The target was an HTH tetR-type domain-containing protein from unclassified Spirochaetota.

Target sequence: MAVIPKEEKVKKKKKIIIEALKRLLDKDVYSRITVQQIADEAGFSKGGVLHYFPTKEDIYLELIEEIFTEFVEAHSSILEWELGTEEMAPISALVGAENFIIEKRNIKMLINIILYAFEEEKIMKIISKYIRLHRNHYDNIISELAKSGRTRRNSDLPSRYLSRITQTIVLFIGLLESIDPIDTGEMDYLKIVKFVTSLLRG

Starting nanobody binder, numbered sequentially along the chain: QVQLVESGGGLVQPRGSLRLSCAASGFTHSIYAMSWYRQAPGKEREMVSTIVVVDDLTNYSDSVKGRFTISRDNAKNTVYLHMNSLKPEDTAVYYCNAPAKGIRPWGQGTQVTVSS

Here is the predicted structure of the unmutated complex.
Amino acid sequence: MAVIPKEEKVKKKKKIIIEALKRLLDKDVYSRITVQQIADEAGFSKGGVLHYFPTKEDIYLELIEEIFTEFVEAHSSILEWELGTEEMAPISALVGAENFIIEKRNIKMLINIILYAFEEEKIMKIISKYIRLHRNHYDNIISELAKSGRTRRNSDLPSRYLSRITQTIVLFIGLLESIDPIDTGEMDYLKIVKFVTSLLRG
Amino acid sequence: QVQLVESGGGLVQPRGSLRLSCAASGFTHSIYAMSWYRQAPGKEREMVSTIVVVDDLTNYSDSVKGRFTISRDNAKNTVYLHMNSLKPEDTAVYYCNAPAKGIRPWGQGTQVTVSS
């Protein structure tokens, strides 16, 4: 019998459990969520969940890795579109805005993960890797624009700091907006994207 | 159901003009860019022009620069390709492409034929 690969079946079951934890984190903090609550949300028994994940922490670790993989893949998929570097700048900024300004759940998730990272070196290493990959993406855009003859004017700031500033805006402006909204309606993220784009282009 | 519908193709004489349209519908996320590609028989598909939606930055392949103009109508979610000074080598099926979050949909194409 040509069977459905065991890895694919296991991956599907794990995904259901991970998504259940993700939904619970919309409503509560990680420390207050129990394996039983995850099982109930996922439609599994507690033993069924523990078959795939020996601890609650294992579920969270895999969720954290999945979240950051998705963020990295969102940026890397742009490279496959064979667009020019001038087109890449605003699109990269927009992808960042979609992840951390438009999708408000990701702001809360990022903060929860950062807090947990201060307690767990393994999680800190994962976040550090993501933050580095995210900055390198902007470094590459700036570098490619410089190669195409674009010059950065009136700045002694090394490009790596410009990448960090861009990253800071993209990752955290939505957090401040959620705390102290500038407008009573939806933030004009397109104007933010245009500003970030101008930083990348020089 | 994301859709891109091209129109405006046809037969034209050399040095003639055409305007292609591509109407986008069904997108639930921001469209990043709208592009025209073309494919002549027996050749690989090639980029013709791109407009970046957020800032209307435009780009053109060298073979069409100065002859073609891409523009966009925000209200209609439609991109246009204004083709002037057409040459027989512009003969191809022209495809619209609009990458967005998680997808890169293509239209069915519209035939442009420039008589020799």

All structures and outcomes described here were predicted by computation, and none was measured.

The first trial made A33→N and R104→V. With these mutations, the binder was predicted to bind the target less avidly than the starting design. In CDR1, A33 had only grazed target I91, while R104 in CDR3 had rested against target W81 and hydrogen-bonded to its backbone. The variant could not be placed reliably, but a valine side chain cannot make that bond, which may have contributed.

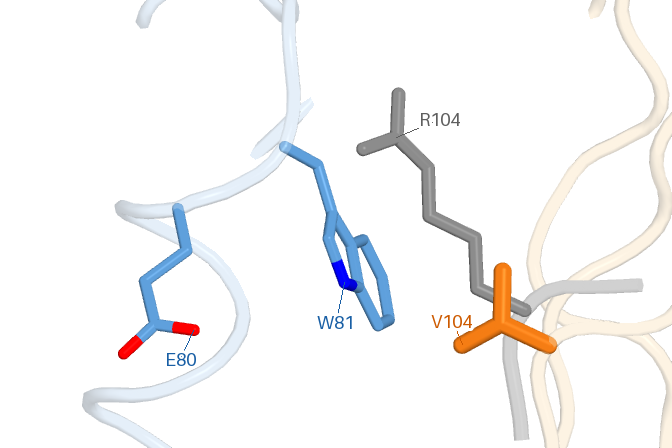
R104→V beside target E80 and W81, with the old side chain in gray, the new one in orange and target residues in blue. These views use one predicted model apiece and draw its polar contacts as dashes; only those that persist from model to model count as bonds in the text.

Carrying V54→W and D55→Q in CDR2, the binder was expected to attach far less firmly than the starting design. V54 had touched target P90 and V193, and D55 had met P90 and formed a salt bridge with target R201. No dependable pose emerged, so crowding by tryptophan and loss of the negative charge were only possible causes.

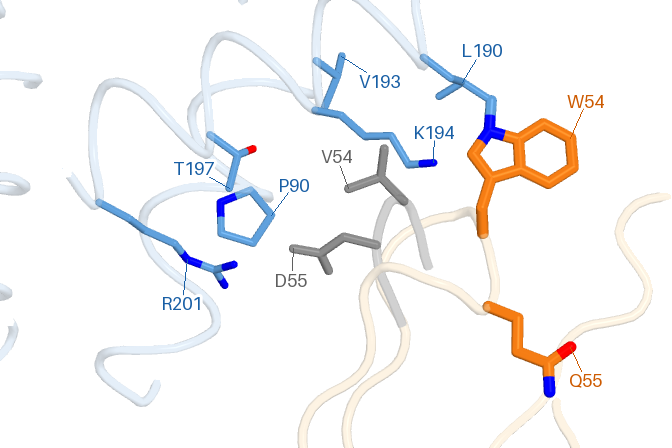
V54→W and D55→Q near target P90, V193, K194 and R201.

For L57→T and N59→M, the computed consequence for complex formation was a loss. Binder L57 had lain against target E86 and E87, and binder N59 had hydrogen-bonded to E87. The new contacts were uncertain, leaving the loss unexplained, and the starting design remained the best design so far.

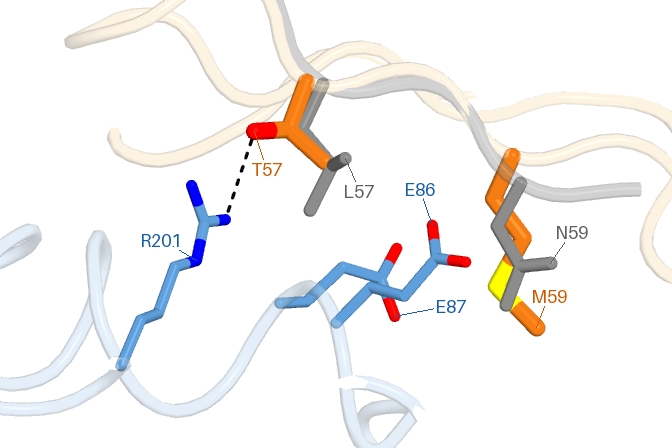
L57→T and N59→M near target E86, E87 and R201.

With V54→E and D55→G, the binder was modelled as binding far less avidly. This trial put a charge where valine had met the nonpolar target residues P90 and V193, and removed the acid that had paired with target R201. Either could have hurt, although the variant's position was too uncertain to tell.

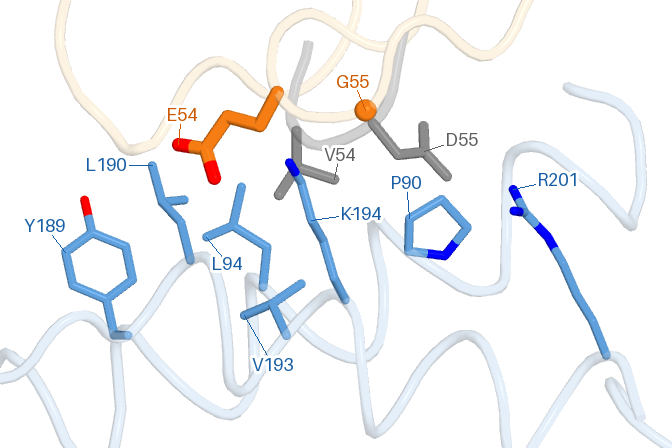
V54→E and D55→G, laid onto the earlier design's pose, near target P90, V193 and R201.

Carrying S30→D and I31→L in CDR1, the binder was predicted to attach less firmly. S30 had brushed target L94, E98 and Y189, whereas I31 had made no lasting contact. An aspartate might have been repelled by target E98, but there was no trustworthy pose to confirm this.

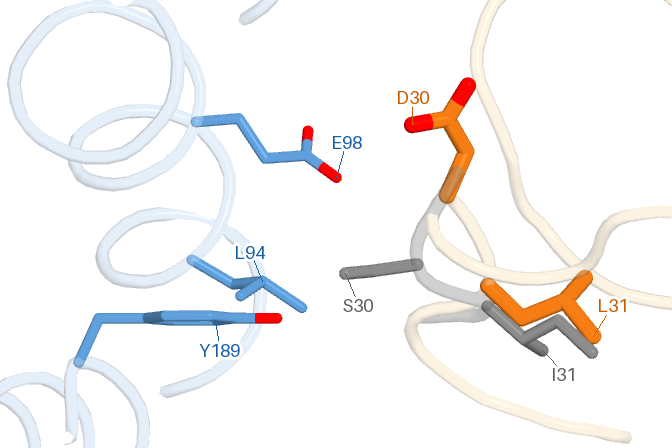
S30→D and I31→L, laid onto the earlier design's pose, near target L94, E98 and Y189.

The trial of Y32→W and K101→I gave a large predicted loss in complex formation. Binder Y32 had nestled among target W81, I91, L94, V95 and E98, with a hydrogen bond to E98. K101 in CDR3 had only skimmed target E98 and N99. The variant's placement was unresolved, though the bulkier tryptophan may have fitted poorly where tyrosine had sat.

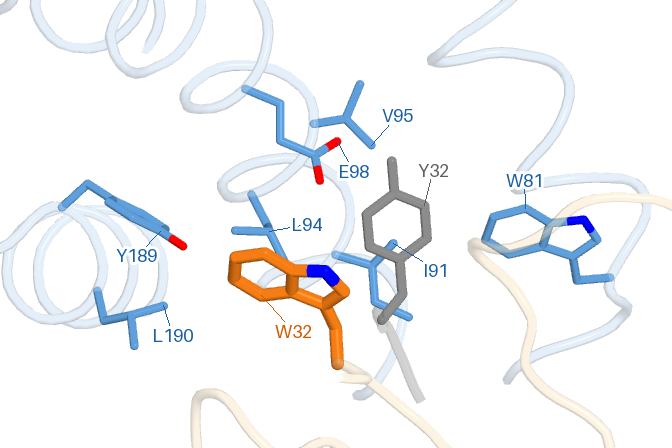
Y32→W, laid onto the earlier design's pose, among target W81, I91, L94, V95 and E98.

With Y32→P and V52→I, the binder was expected to bind less avidly. V52 in CDR2 had contacted target E87, P90 and I91, beside the patch covered by binder Y32. Proline offers neither tyrosine's aromatic ring nor its hydroxyl, a plausible cost, but no reliable pose was found and isoleucine could also have contributed.

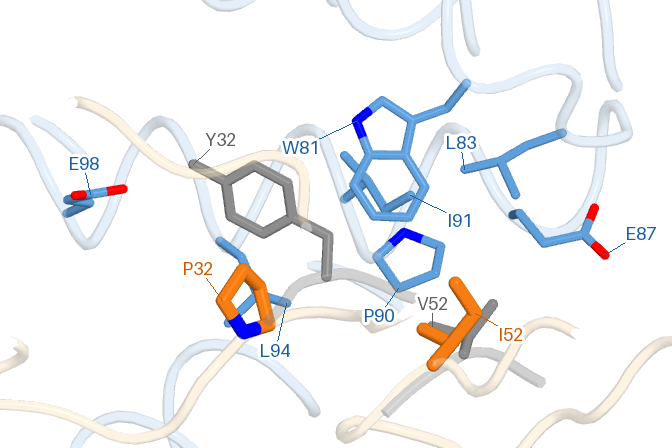
Y32→P and V52→I near target W81, E87, P90, I91 and E98.

Carrying D55→R and P99→I, the binder was computed to attach less firmly. P99 in CDR3 had leaned on target W81. Reversing the charge at binder position 55 might have turned attraction to target R201 into repulsion, although the new contacts could not be established. The starting design was still the best design so far.

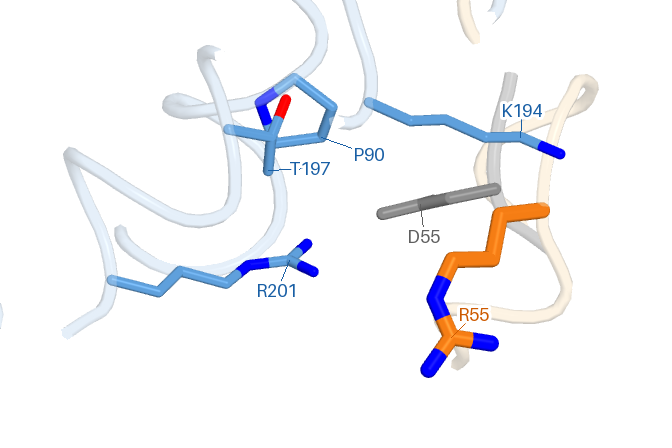
D55→R, laid onto the earlier design's pose, near target P90, K194, T197 and R201.

For P99→M and K101→R, the predicted consequence for complex formation was a gain. Binder M99 kept proline's contact with target W81 and also reached L83. Where lysine had hardly met the target, R101 formed a salt bridge with E98 and a hydrogen bond to N99. The backbone of binder S30 also gained a hydrogen bond to target E98. Methionine's nonpolar reach and arginine's broad, charged tip may both have helped, and the pair was carried forward.

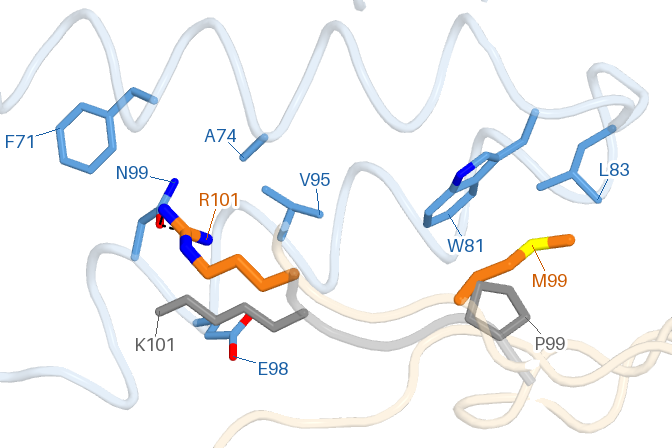
P99→M and K101→R near target W81, L83, E98 and N99.

With T50→D and R104→N, the binder was predicted to bind far less avidly than the best design so far. T50 in CDR2 had lightly touched target L83, and binder R104 had lain along target W81. The variant had no convincing pose. Adding an acid near an acidic stretch of the target and shortening the side chain beside W81 were both possible causes.

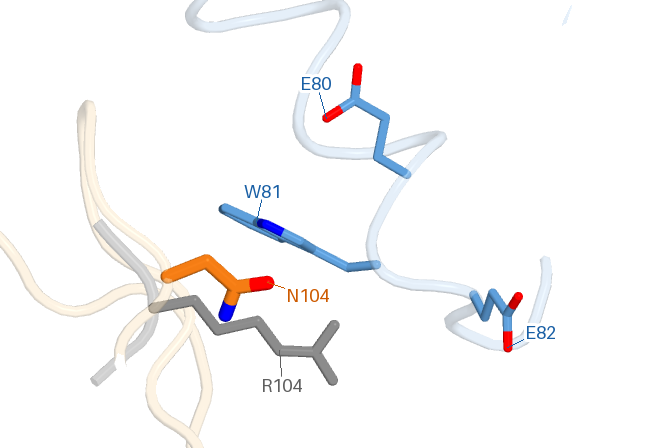
R104→N beside target E80, W81 and E82.

Carrying S30→I and G102→F, the binder was expected to attach more firmly. Binder position 30 exchanged its backbone hydrogen bond to target E98 for close contact with E98 and I102. In CDR3, glycine had made no steady contact, whereas F102 lay across target E70, E73 and A74. Elsewhere, binder R101 gained a salt bridge with target E70, binder V54 reached target L94, and binder D55 shifted from target P90 to K194. The larger nonpolar side chains probably buried more surface, and both mutations were kept.

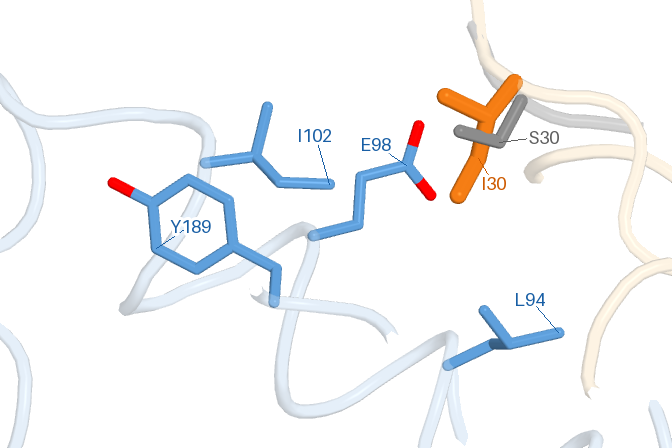
S30→I near target L94, E98, I102 and Y189.

The trial of T50→K and L57→Y gave a computed loss in complex formation. Binder T50 and L57 had made only glancing contacts in the best design so far. K50 now formed a salt bridge with target E87 and a hydrogen bond to the backbone of E82, while Y57 settled against target E86 and E87. Binder D55 moved from target K194 back to P90. These contacts did not readily explain the loss, and neither mutation was kept.

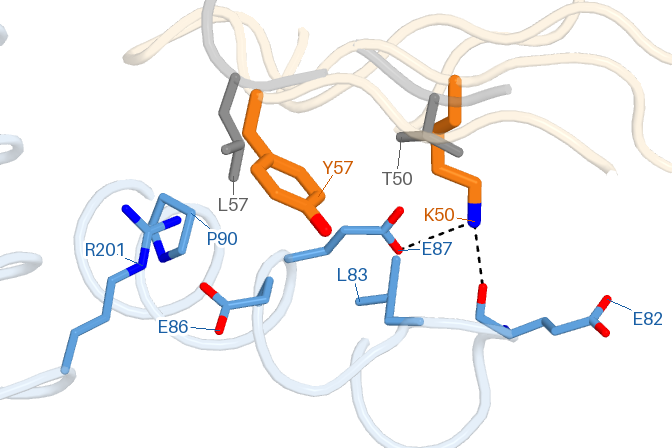
T50→K and L57→Y near target E82, L83, E86 and E87.

With H29→R and N59→F, the binder was modelled as binding more avidly. In CDR1, R29 replaced histidine's hydrogen bond to target E98 with a salt bridge. In CDR2, F59 gave up asparagine's hydrogen bond to target E87 and rested against E86 and E87. The charge pairing, the ring contact or both apparently outweighed the contacts lost between binder I30 and target E98 and between binder V52 and target E87. Both mutations joined the best design so far.

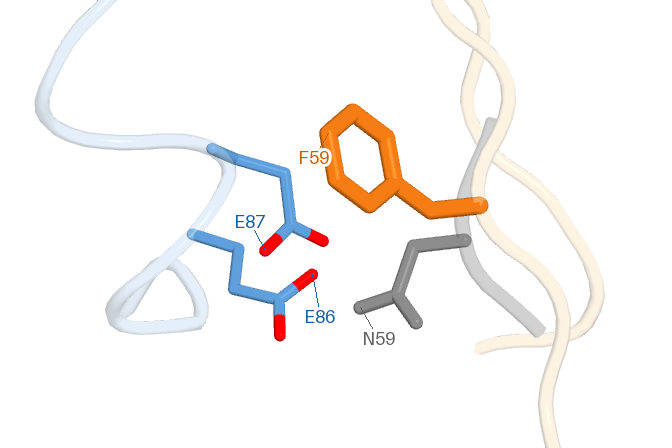
N59→F beside target E86 and E87.

Carrying I30→D and F102→I, the binder was predicted to attach far less firmly. Binder D30 lost isoleucine's contact with target I102 and merely grazed Y189. The binder's new I102 made no steady contact where phenylalanine had covered target E70, E73 and A74. Binder Y32 also lost its hold on target W81 and I91. A new hydrogen bond from binder Y37 to the backbone of W81 seemingly could not offset so much lost contact, and the pair was dropped.

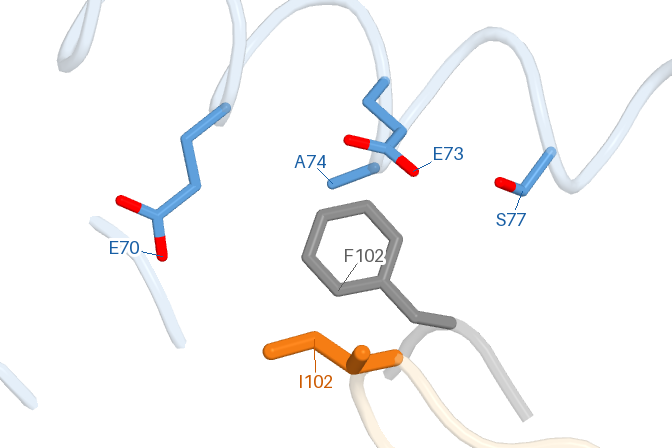
F102→I beside target E70, E73, A74 and S77.

For R101→F and I103→V, the expected consequence for complex formation was a large loss. Binder F101 touched target E70 and A74 but lacked arginine's salt bridges to E70 and E98 and its hydrogen bond to N99. Binder position 103 scarcely met target W81 before or after. The missing charge therefore seemed the likelier cause, though the trial did not isolate it.

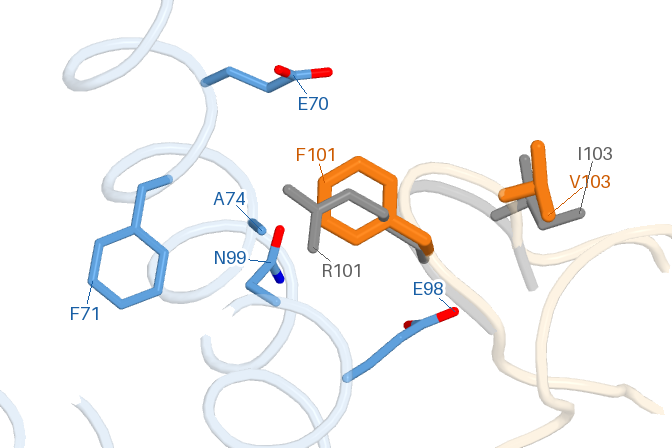
R101→F and I103→V near target E70, A74, E98 and N99.

With T50→Y and M99→L, the binder was computed to bind far less avidly. Binder Y50 kept threonine's contact with target E87, reached L83, and hydrogen-bonded to E87 and the backbone of G84. Binder L99 stayed on target W81 but exchanged L83 for I78. Meanwhile, binder Y32 lost target W81, and binder D55 lost its contact and salt bridge with target K194. The local additions may thus have come at the expense of the wider fit.

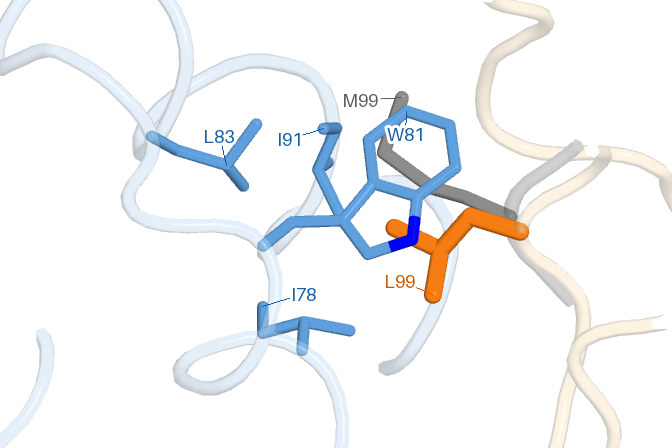
M99→L among target I78, W81, L83 and I91.

Carrying Y32→W and R101→G, the binder was expected to attach less firmly. Binder W32 still met target L94, V95 and E98, but lost W81, I91 and the hydrogen bond to E98. Binder G101 only brushed target W81, with none of arginine's polar links. Binder Y37 gained hydrogen bonds to the target backbone at W81 and E82, and binder R45 formed a salt bridge with E82, which perhaps softened the loss.

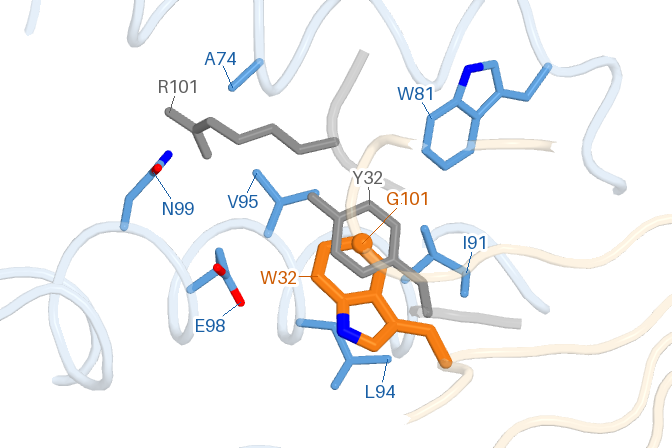
Y32→W and R101→G near target W81, I91, L94, V95, E98 and N99.

The trial of V52→F and R101→Y gave a predicted loss in complex formation. Binder F52 retained target P90 and I91 and added E87. Binder Y101 touched target A74, E98 and N99 and preserved the hydrogen bond to N99, but the salt bridges were gone, and binder Y32 parted from target W81. As with phenylalanine and glycine, a neutral residue at position 101 seemed a poor match for the nearby target glutamates, though each had come with another mutation.

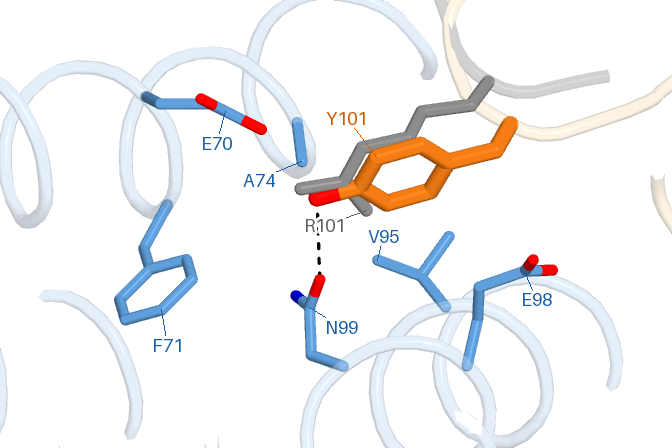
R101→Y near target E70, A74, E98 and N99.

The best design overall carried H29→R, S30→I, N59→F, P99→M, K101→R and G102→F. It was predicted to bind far better than the starting design, and its interface was modelled with confidence.

Final sequence: QVQLVESGGGLVQPRGSLRLSCAASGFTRIIYAMSWYRQAPGKEREMVSTIVVVDDLTFYSDSVKGRFTISRDNAKNTVYLHMNSLKPEDTAVYYCNAMARFIRPWGQGTQVTVSS

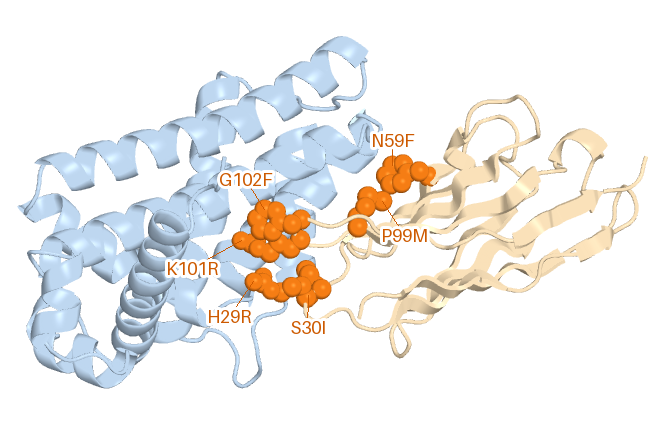
The whole final complex, with the target in pale blue, the binder in pale orange and the side chains that differ from the start as orange spheres.

Because mutations came in pairs, the preferences at single positions remained inferences. The predictions favored arginine at binder positions 29 and 101, both pairing with target E98 and the latter also reaching E70 and N99. They favored keeping binder Y32, which combined contact with target W81, I91, L94 and V95 with a hydrogen bond to E98. Around these, they favored nonpolar binder side chains: isoleucine at 30 against target I102, methionine at 99 against W81 and L83, and phenylalanines at 59, against E86 and E87, and at 102, against E70, E73 and A74. The favored binder also retained compact T50, V52 and V54 along target E87, P90 and I91, acidic D55 beside target K194, and R104 on target W81.

The predictions went against designs that replaced binder Y32, R101 or R104, removed the acid at 55, introduced acids at 30, 50 or 54, or put larger side chains at 50, 52 or 54. Extra contacts were not enough in themselves, and the models favored additions that left the contacts of binder Y32 and the salt bridges of binder R101 intact.